Mutations in a minibinder against a nuclear transport factor 2 family protein

A lone histidine, set on a strand beside a loop bearing glycine and arginine, distinguished the site examined on this target, a nuclear transport factor 2 family protein from a Gemmatimonadota bacterium. The site also took in the start of a helix and a loop rich in small residues.

Target sequence: MSGPLSKGQVMPNITVKPDCKNAPKKALLRDFISAFTHADIEGVLSPMSDDIVWNLVGDSVIEGKDNVRALLEAMKGAGTSDLVIESIITHGREASVNGVIRSNSGQAHAFCDVVQFTSAASMKIKTMTSYSIALDDE

Starting sequence of the 64-residue minibinder: GVTFEQAAKIVRFIGANEGREFTEAEMRLLYKQFDERKDVDRKNPFAVGDAIYDEQMAYMASQQ

Predicted complex (target, then binder):
Amino acid sequence: MSGPLSKGQVMPNITVKPDCKNAPKKALLRDFISAFTHADIEGVLSPMSDDIVWNLVGDSVIEGKDNVRALLEAMKGAGTSDLVIESIITHGREASVNGVIRSNSGQAHAFCDVVQFTSAASMKIKTMTSYSIALDDE
Amino acid sequence: GVTFEQAAKIVRFIGANEGREFTEAEMRLLYKQFDERKDVDRKNPFAVGDAIYDEQMAYMASQQ
Repeated sequence: MSGPLSKGQVMPNITVKPDCKNAPKKALLRDFISAFTHADIEGVLSPMSDDIVWNLVGDSVIEGKDNVRALLEAMKGAGTSDLVIESIITHGREASVNGVIRSNSGQAHAFCDVVQFTSAASMKIKTMTSYSIALDDE
Repeated sequence: GVTFEQAAKIVRFIGANEGREFTEAEMRLLYKQFDERKDVDRKNPFAVGDAIYDEQMAYMASQQ
């Protein structure tokens, strides 16, 4: 048996404030954001279209699932202690999710992800635009 | 072609995401409006979904 915890495998404390009942896209987005905090790479990739475009505003633009996978693998060492999902808004092809992620180091970031699905009737993510702001108070 | 049953599944899916249930009568009206459109590539499911969404939102707006 390895040590008490494997890297990146500890379950964060997750608070989901919005009610996702009877809203399939909200439930998908809740689970999608949660997958990032669990190092669940397949959970992040499975709702993405093959030609996904992920714009990390102020940083980079990542195109295609292979490049997203590479980024997620590089991020595995950064553990999350807390996730709060404040709001999930969906309308047609478009959606947003915002909240706060706190790393195991104590650094918190407010985030907002703006998502476009491939159509109003689809749960496949075509684009994601992510805003992240470091919070000063820990 | 797109059948009523296929369109109704889409109307219900969209309705669920918008917090609104649609009656069978409403779904038949929406299907008729969709089916009368000539500008939709019916072989493209994303185009079909977006067309039904457009009709559905226009209908909801008319209920205000």

All structures and binding effects described here were computed rather than measured, and however plausible, they remain predictions. Each round mutated the best binder so far, termed the parent, and compared the variant with it.

Round 1 introduced E18N in helix 1 of the starting binder, which had no reliable pose from which to read the contacts of Glu18. The variant's predicted affinity was lower than the parent's. It could not be placed reliably either, so no contact explained the cost of a shorter, uncharged side chain.

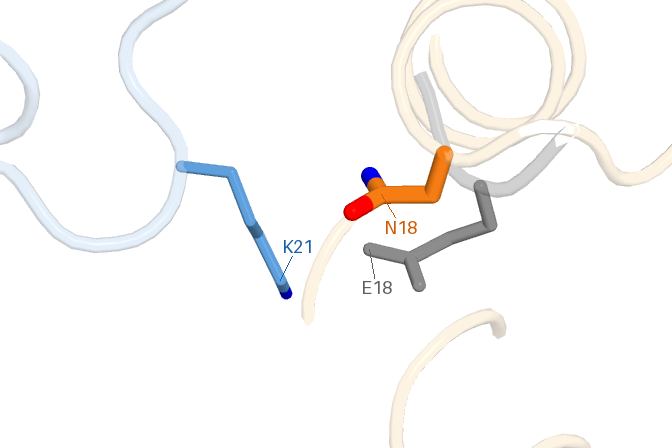
E18N near target Lys21, with the old binder laid onto the new pose, the old side chain in gray, the new one in orange and the target in blue. In every panel, a dashed line is a polar contact in that particular model; the text goes by what most predictions agree on, which may be fewer bonds.

Round 2 made F46D in helix 3, where Phe46 likewise had no assignable contacts. With F46D in place, the binder was predicted to outperform the parent, and it became the new parent. A defined pose emerged, in which Asp46 lay against target Thr118 and Ser119 and hydrogen-bonded to both. Their hydroxyl groups probably suited a carboxylate better than a nonpolar ring.

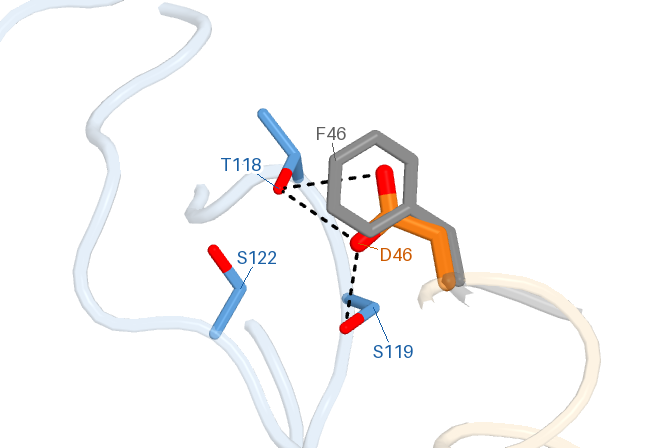
F46D with target Thr118, Ser119 and Ser122.

Round 3 combined D46Q and D50G in helix 3. Asp46 had bonded to target Thr118 and Ser119, while Asp50 had formed a salt bridge with target Arg93, rested on Ser119 and hydrogen-bonded to the Ala120 backbone. Following these mutations, the complex showed severely impaired binding in the model. The pose became uncertain, perhaps because two polar anchors were removed at once, although this round could not separate their effects.

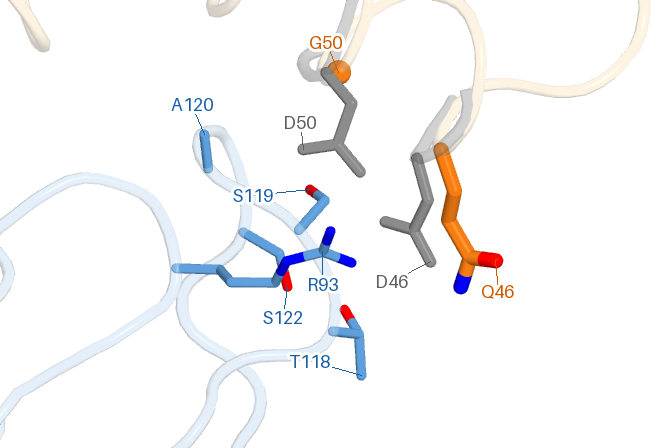
D46Q and D50G laid onto the earlier design's pose, with target Arg93, Thr118, Ser119 and Ala120.

Round 4 tested F13M in helix 1, where Phe13 had nestled against target Pro24, Lys25, Ala121 and Met123. The mutation was predicted to make the binder looser than the parent. No dependable pose remained. Methionine is also hydrophobic, which suggested that the flat, rigid shape of the ring mattered.

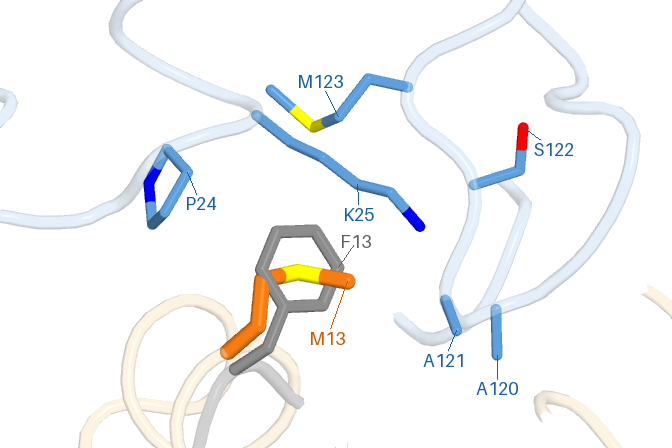
F13M among target Pro24, Lys25, Ala121 and Met123.

Round 5 made I14M at the next binder position, where Ile14 had only grazed target Ala120 and Ala121. The variant's computed affinity fell below the parent's. Met14 packed more fully against both alanines, so the contacts did not explain the loss. Ordering a more flexible side chain may have cost more than the packing returned.

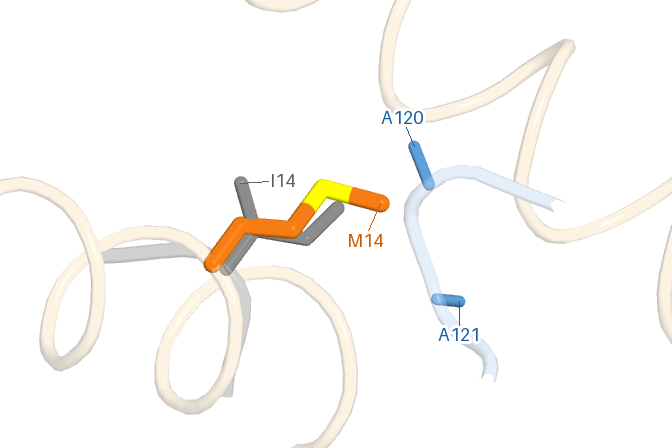
I14M beside target Ala120 and Ala121.

Round 6 applied D46Q alone, replacing the aspartate bonded to target Thr118 and Ser119. With glutamine in place, the modelled binder fell far short of the parent. It had no settled pose, and this mutation thus sufficed for a large loss without D50G. Glutamine can also form hydrogen bonds, so aspartate's charge or shorter reach was probably important.

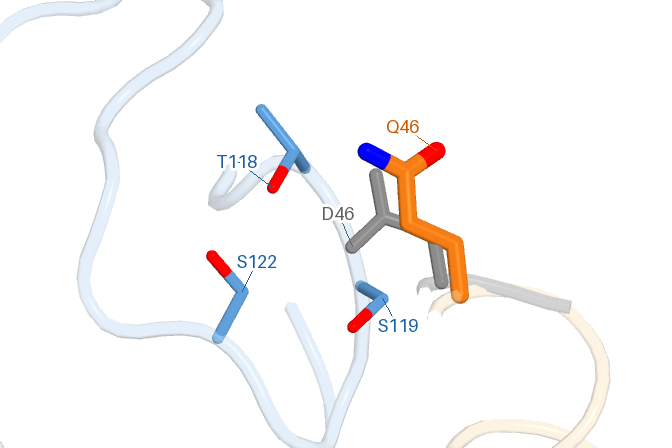
D46Q with target Thr118, Ser119 and Ser122.

Round 7 introduced D50M, removing the carboxylate that had engaged target Arg93, Ser119 and the Ala120 backbone. Following the mutation, predicted binding was impaired. The variant could not be positioned with confidence, plausibly because methionine could replace neither the salt bridge nor the hydrogen bond.

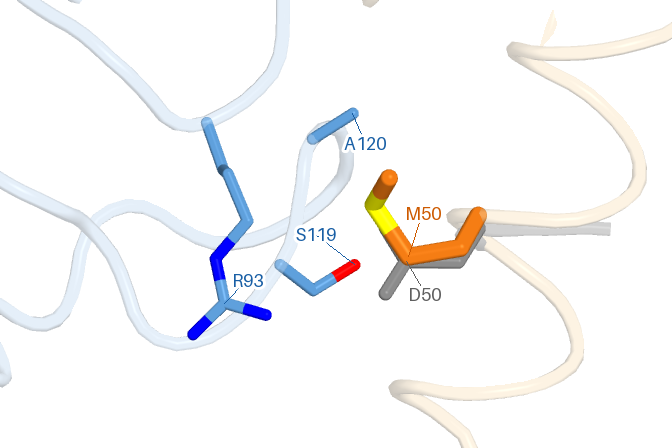
D50M with target Arg93, Ser119 and Ala120.

Round 8 tested F13P at the ring that had contacted target Pro24, Lys25, Ala121 and Met123. The computation indicated a far looser binder than the parent. No clear pose was found. Proline probably both removed the aromatic packing and disturbed helix 1, since it lacks the amide hydrogen used in helical bonding.

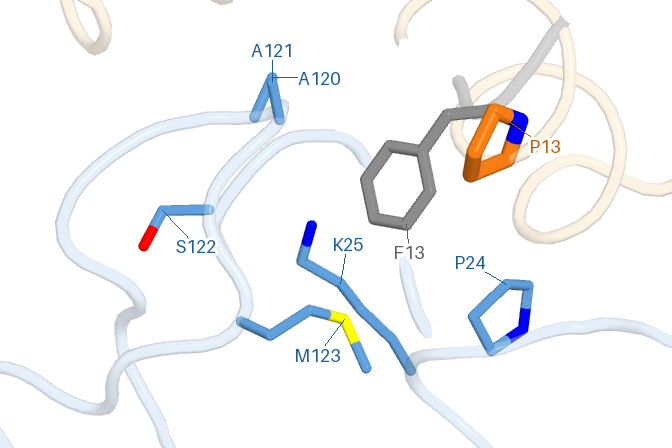
F13P among target Pro24, Lys25, Ala121 and Met123.

Round 9 made M57L in helix 3, where Met57 had brushed the target's histidine, His91. Predicted affinity was about the same as that of the parent, which was retained. Leu57 made no persistent contact with the target, suggesting that the original touch had contributed little.

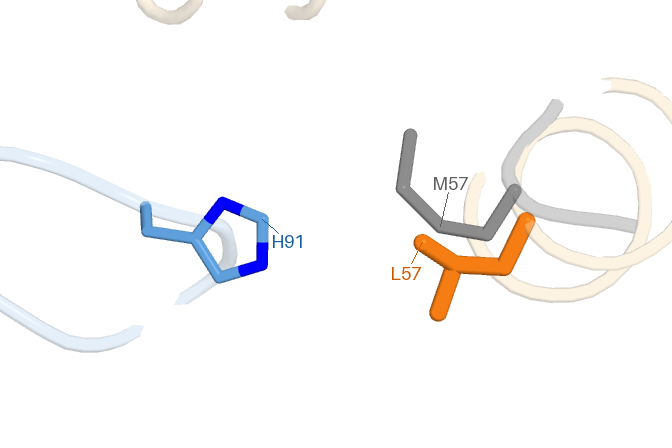
M57L near target His91.

Round 10 introduced F13H, exchanging the ring that lay on target Pro24, Lys25, Ala121 and Met123 for a smaller, polar one. With F13H in place, the binder was predicted to underperform the parent. His13 still packed against Pro24, Ala121 and Met123 and hydrogen-bonded to Lys25. That bond apparently did not compensate for placing a polar ring on a largely nonpolar patch.

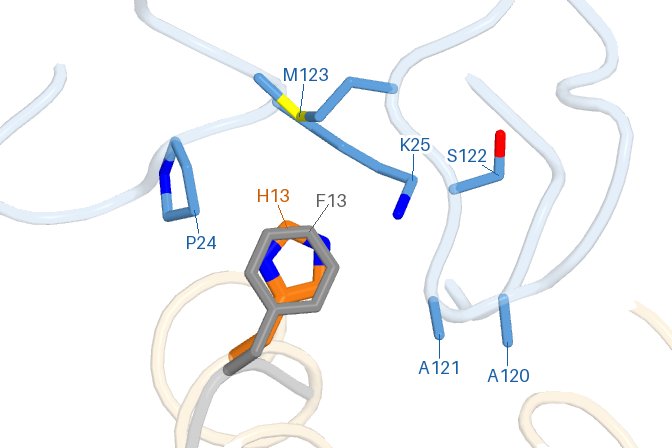
F13H among target Pro24, Lys25, Ala121 and Met123.

Round 11 paired A16V in helix 1 with D50N. Ala16 had lightly touched target Asn22, Ala23 and Pro24, and Asp50 had engaged target Arg93, Ser119 and Ala120. Following the two mutations, the complex showed weaker computed binding. Its pose was unresolved. Loss of the charge facing Arg93 could have been responsible, as could valine's greater bulk and poorer fit to a helix.

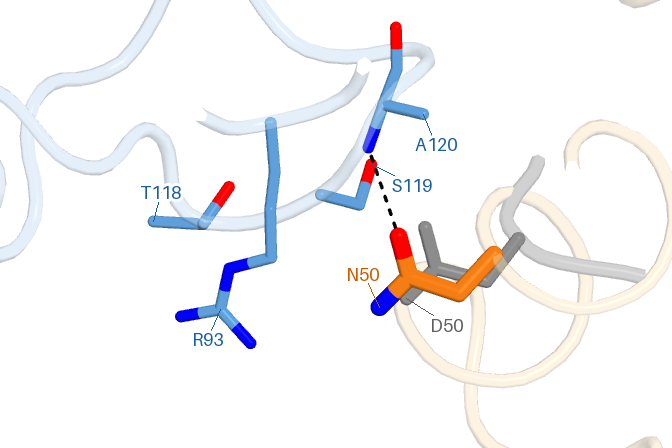
D50N with target Arg93, Thr118, Ser119 and Ala120.

Round 12 combined N17D in helix 1 with Y53F in helix 3. Asn17 had packed against target Lys25 and hydrogen-bonded to its backbone, while its own backbone bonded to target Thr90. Tyr53 had hydrogen-bonded to target His91 and lain on Gly92 and Ala120. The pair was predicted to make the binder far tighter, and both mutations were carried forward.

Binder Asp17 packed against target Ala23 and Lys25 and hydrogen-bonded to Thr90 and the backbones of Lys25 and Lys26. A carboxylate generally suits the start of a helix, where backbone amides lack partners. Binder Phe53 gave up the hydrogen bond and packed against target His91, Gly92 and Ala120. Either change, or both, could have produced the gain.

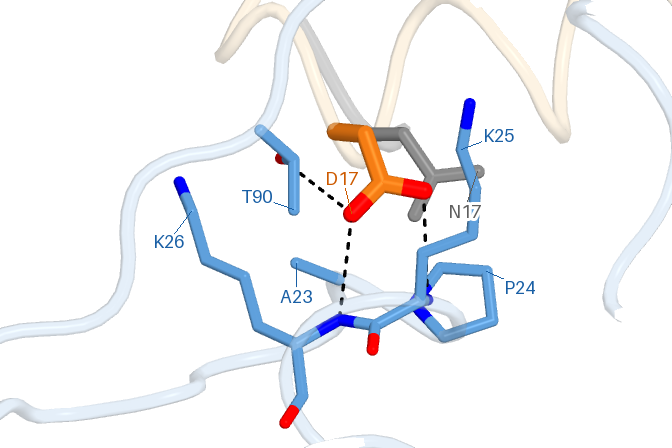
N17D with target Ala23, Pro24, Lys25, Lys26 and Thr90.

Round 13 paired R28L in helix 2 with G49A in helix 3. Arg28 had made no lasting target contact, and Gly49 had just reached target Ala120 and Ala121. The variant's modelled affinity was lower than the parent's. Leu28 stayed out of contact, while Ala49 pressed on Ala121. Binder Asp17 gained a salt bridge with target Lys25, but binder Asp46 lost its hydrogen bonds to target Thr118 and Ser119. The added methyl group may have displaced that loop, although an effect of R28L could not be excluded.

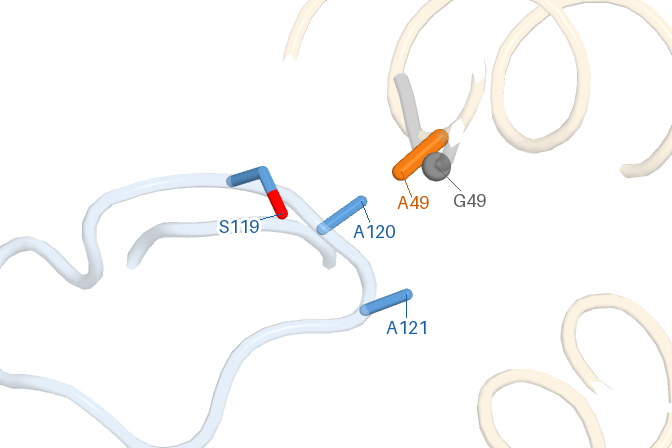
G49A beside target Ser119, Ala120 and Ala121.

Round 14 combined F13I and D50A. Phe13 had covered target Pro24, Lys25, Ala121 and Met123. In this parent, Asp50 had touched target Ser119 and bonded to the Ala120 backbone, without the earlier salt bridge. With both mutations in place, the binder greatly underperformed the parent in the prediction. No reliable pose survived, possibly reflecting the loss of both a ring and a hydrogen bond, in unknown proportions.

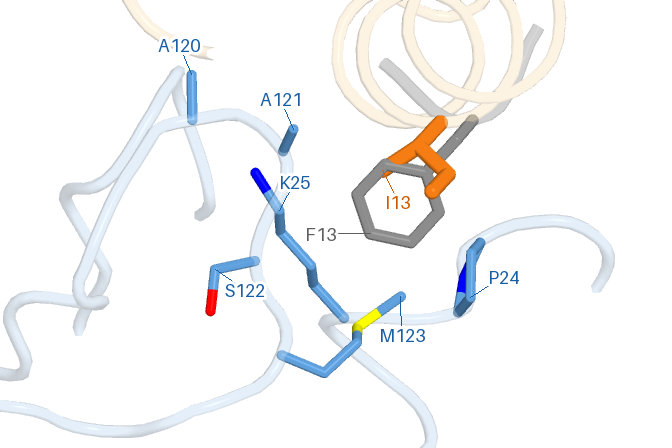
F13I among target Pro24, Lys25, Ala121 and Met123.

Round 15 tested G49K at the glycine that had skimmed target Ala120 and Ala121. Following G49K, the complex showed greatly impaired predicted binding. Lys49 packed against Ala121, and binder Ile14 shifted from target Ala120 to Ala121. Binder Asp17 gained a salt bridge with target Lys25 but lost its contact with Ala23 and its bond to Thr90. As in round 13, a side chain at position 49 seemed to push other contacts out of register.

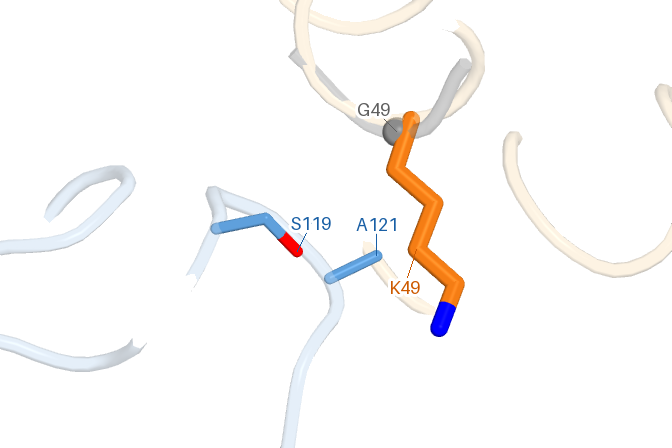
G49K beside target Ser119 and Ala121.

Round 16 made D46K, reversing the charge of the residue bonded to target Thr118 and Ser119. The mutation was predicted to yield a much looser binder. Lys46 lay against both residues but hydrogen-bonded to neither, and binder Ile14 lost its packing against target Ala120. Together with the phenylalanine and glutamine results, this pointed to a preference for a short, negatively charged acceptor.

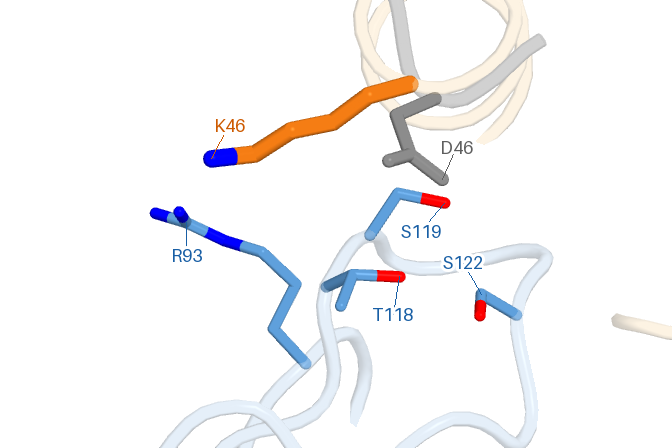
D46K with target Arg93, Thr118, Ser119 and Ser122.

Round 17 introduced F53N, where Phe53 had spanned target His91, Gly92 and Ala120. Computed affinity was lower than the parent's. Asn53 reached only Ala120, although binder Met57 now packed against His91. The small amide probably could not cover the surface that an aromatic ring had.

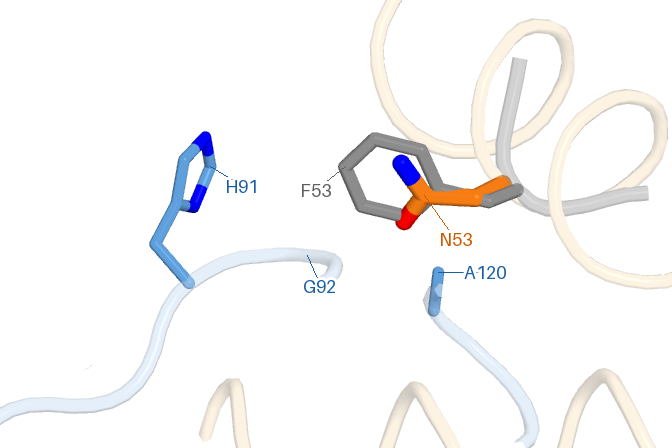
F53N with target His91, Gly92 and Ala120.

Round 18 tested D17K. Asp17 had rested on target Ala23 and Lys25 and bonded to Thr90 and the Lys25 and Lys26 backbones. With lysine in place, the binder was predicted to perform far worse than the parent. Its placement became uncertain. Lysine's side chain cannot accept hydrogen bonds from backbone amides, and the target's lysines may also have repelled it.

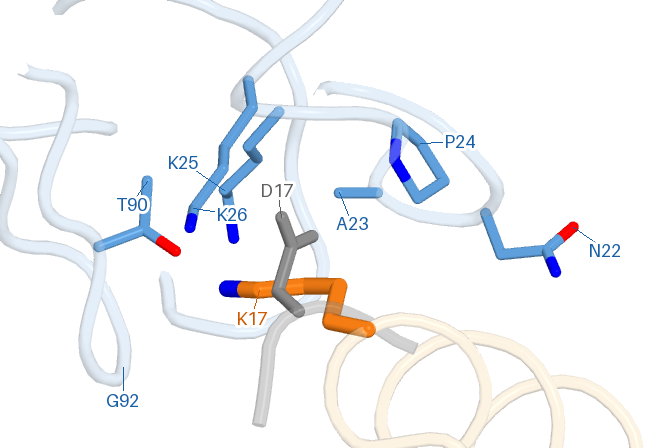
D17K with target Ala23, Lys25, Lys26 and Thr90.

Round 19 made Q56M in helix 3, where Gln56 had no consistent contact with the target. The mutation was predicted to make the binder tighter than the parent, and it was kept. Met56 had no steady contact either, but binder Ile14 gained packing against target Ala121, and binder Asp17 against target Pro24. The effect was presumably indirect, perhaps through steadier packing of the binder's helices.

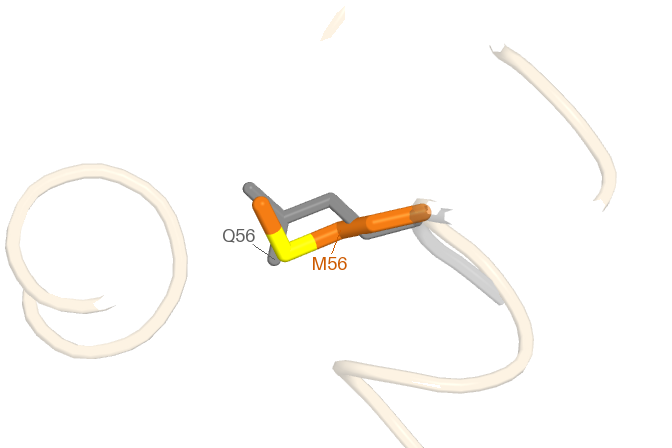
Q56M, with no target residue close enough to be drawn.

The round 19 variant was the best overall. It carried N17D, F46D, Y53F and Q56M, had a confidently modelled interface, and was predicted to bind far better than the starting design.

Final sequence: GVTFEQAAKIVRFIGADEGREFTEAEMRLLYKQFDERKDVDRKNPDAVGDAIFDEMMAYMASQQ

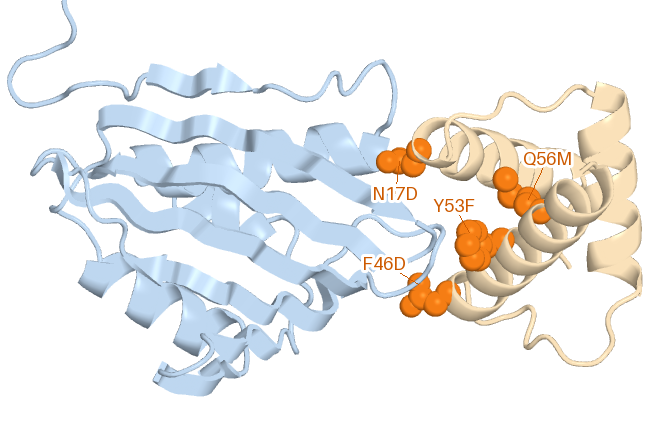
The whole final complex, with the target in pale blue, the binder in pale orange and the side chains that differ from the start as orange spheres.

Overall, the predictions favored a binder presenting acidic and aromatic side chains from helices 1 and 3. Aspartate was favored at binder position 46, facing target Thr118 and Ser119; at 17, facing target Thr90 and the backbone of Lys25 and Lys26; and at 50, facing the target's Ala120 backbone. Glutamate was preferred to asparagine at 18, and in the final model it bonded to target His91 and the Gly92 backbone. Phenylalanine suited position 13, against target Pro24, Lys25, Ala121 and Met123, and position 53, against target His91, Gly92 and Ala120, although Y53F was never separated from N17D.

Opposite the target's Ala120 and Ala121, the predictions favored isoleucine at binder position 14 and glycine at 49, while methionine at 56 helped from outside the interface. They disfavored neutralizing the acidic positions, lysine at 17 or 46, added bulk at 49, and nonaromatic or smaller polar replacements for the rings at 13 and 53.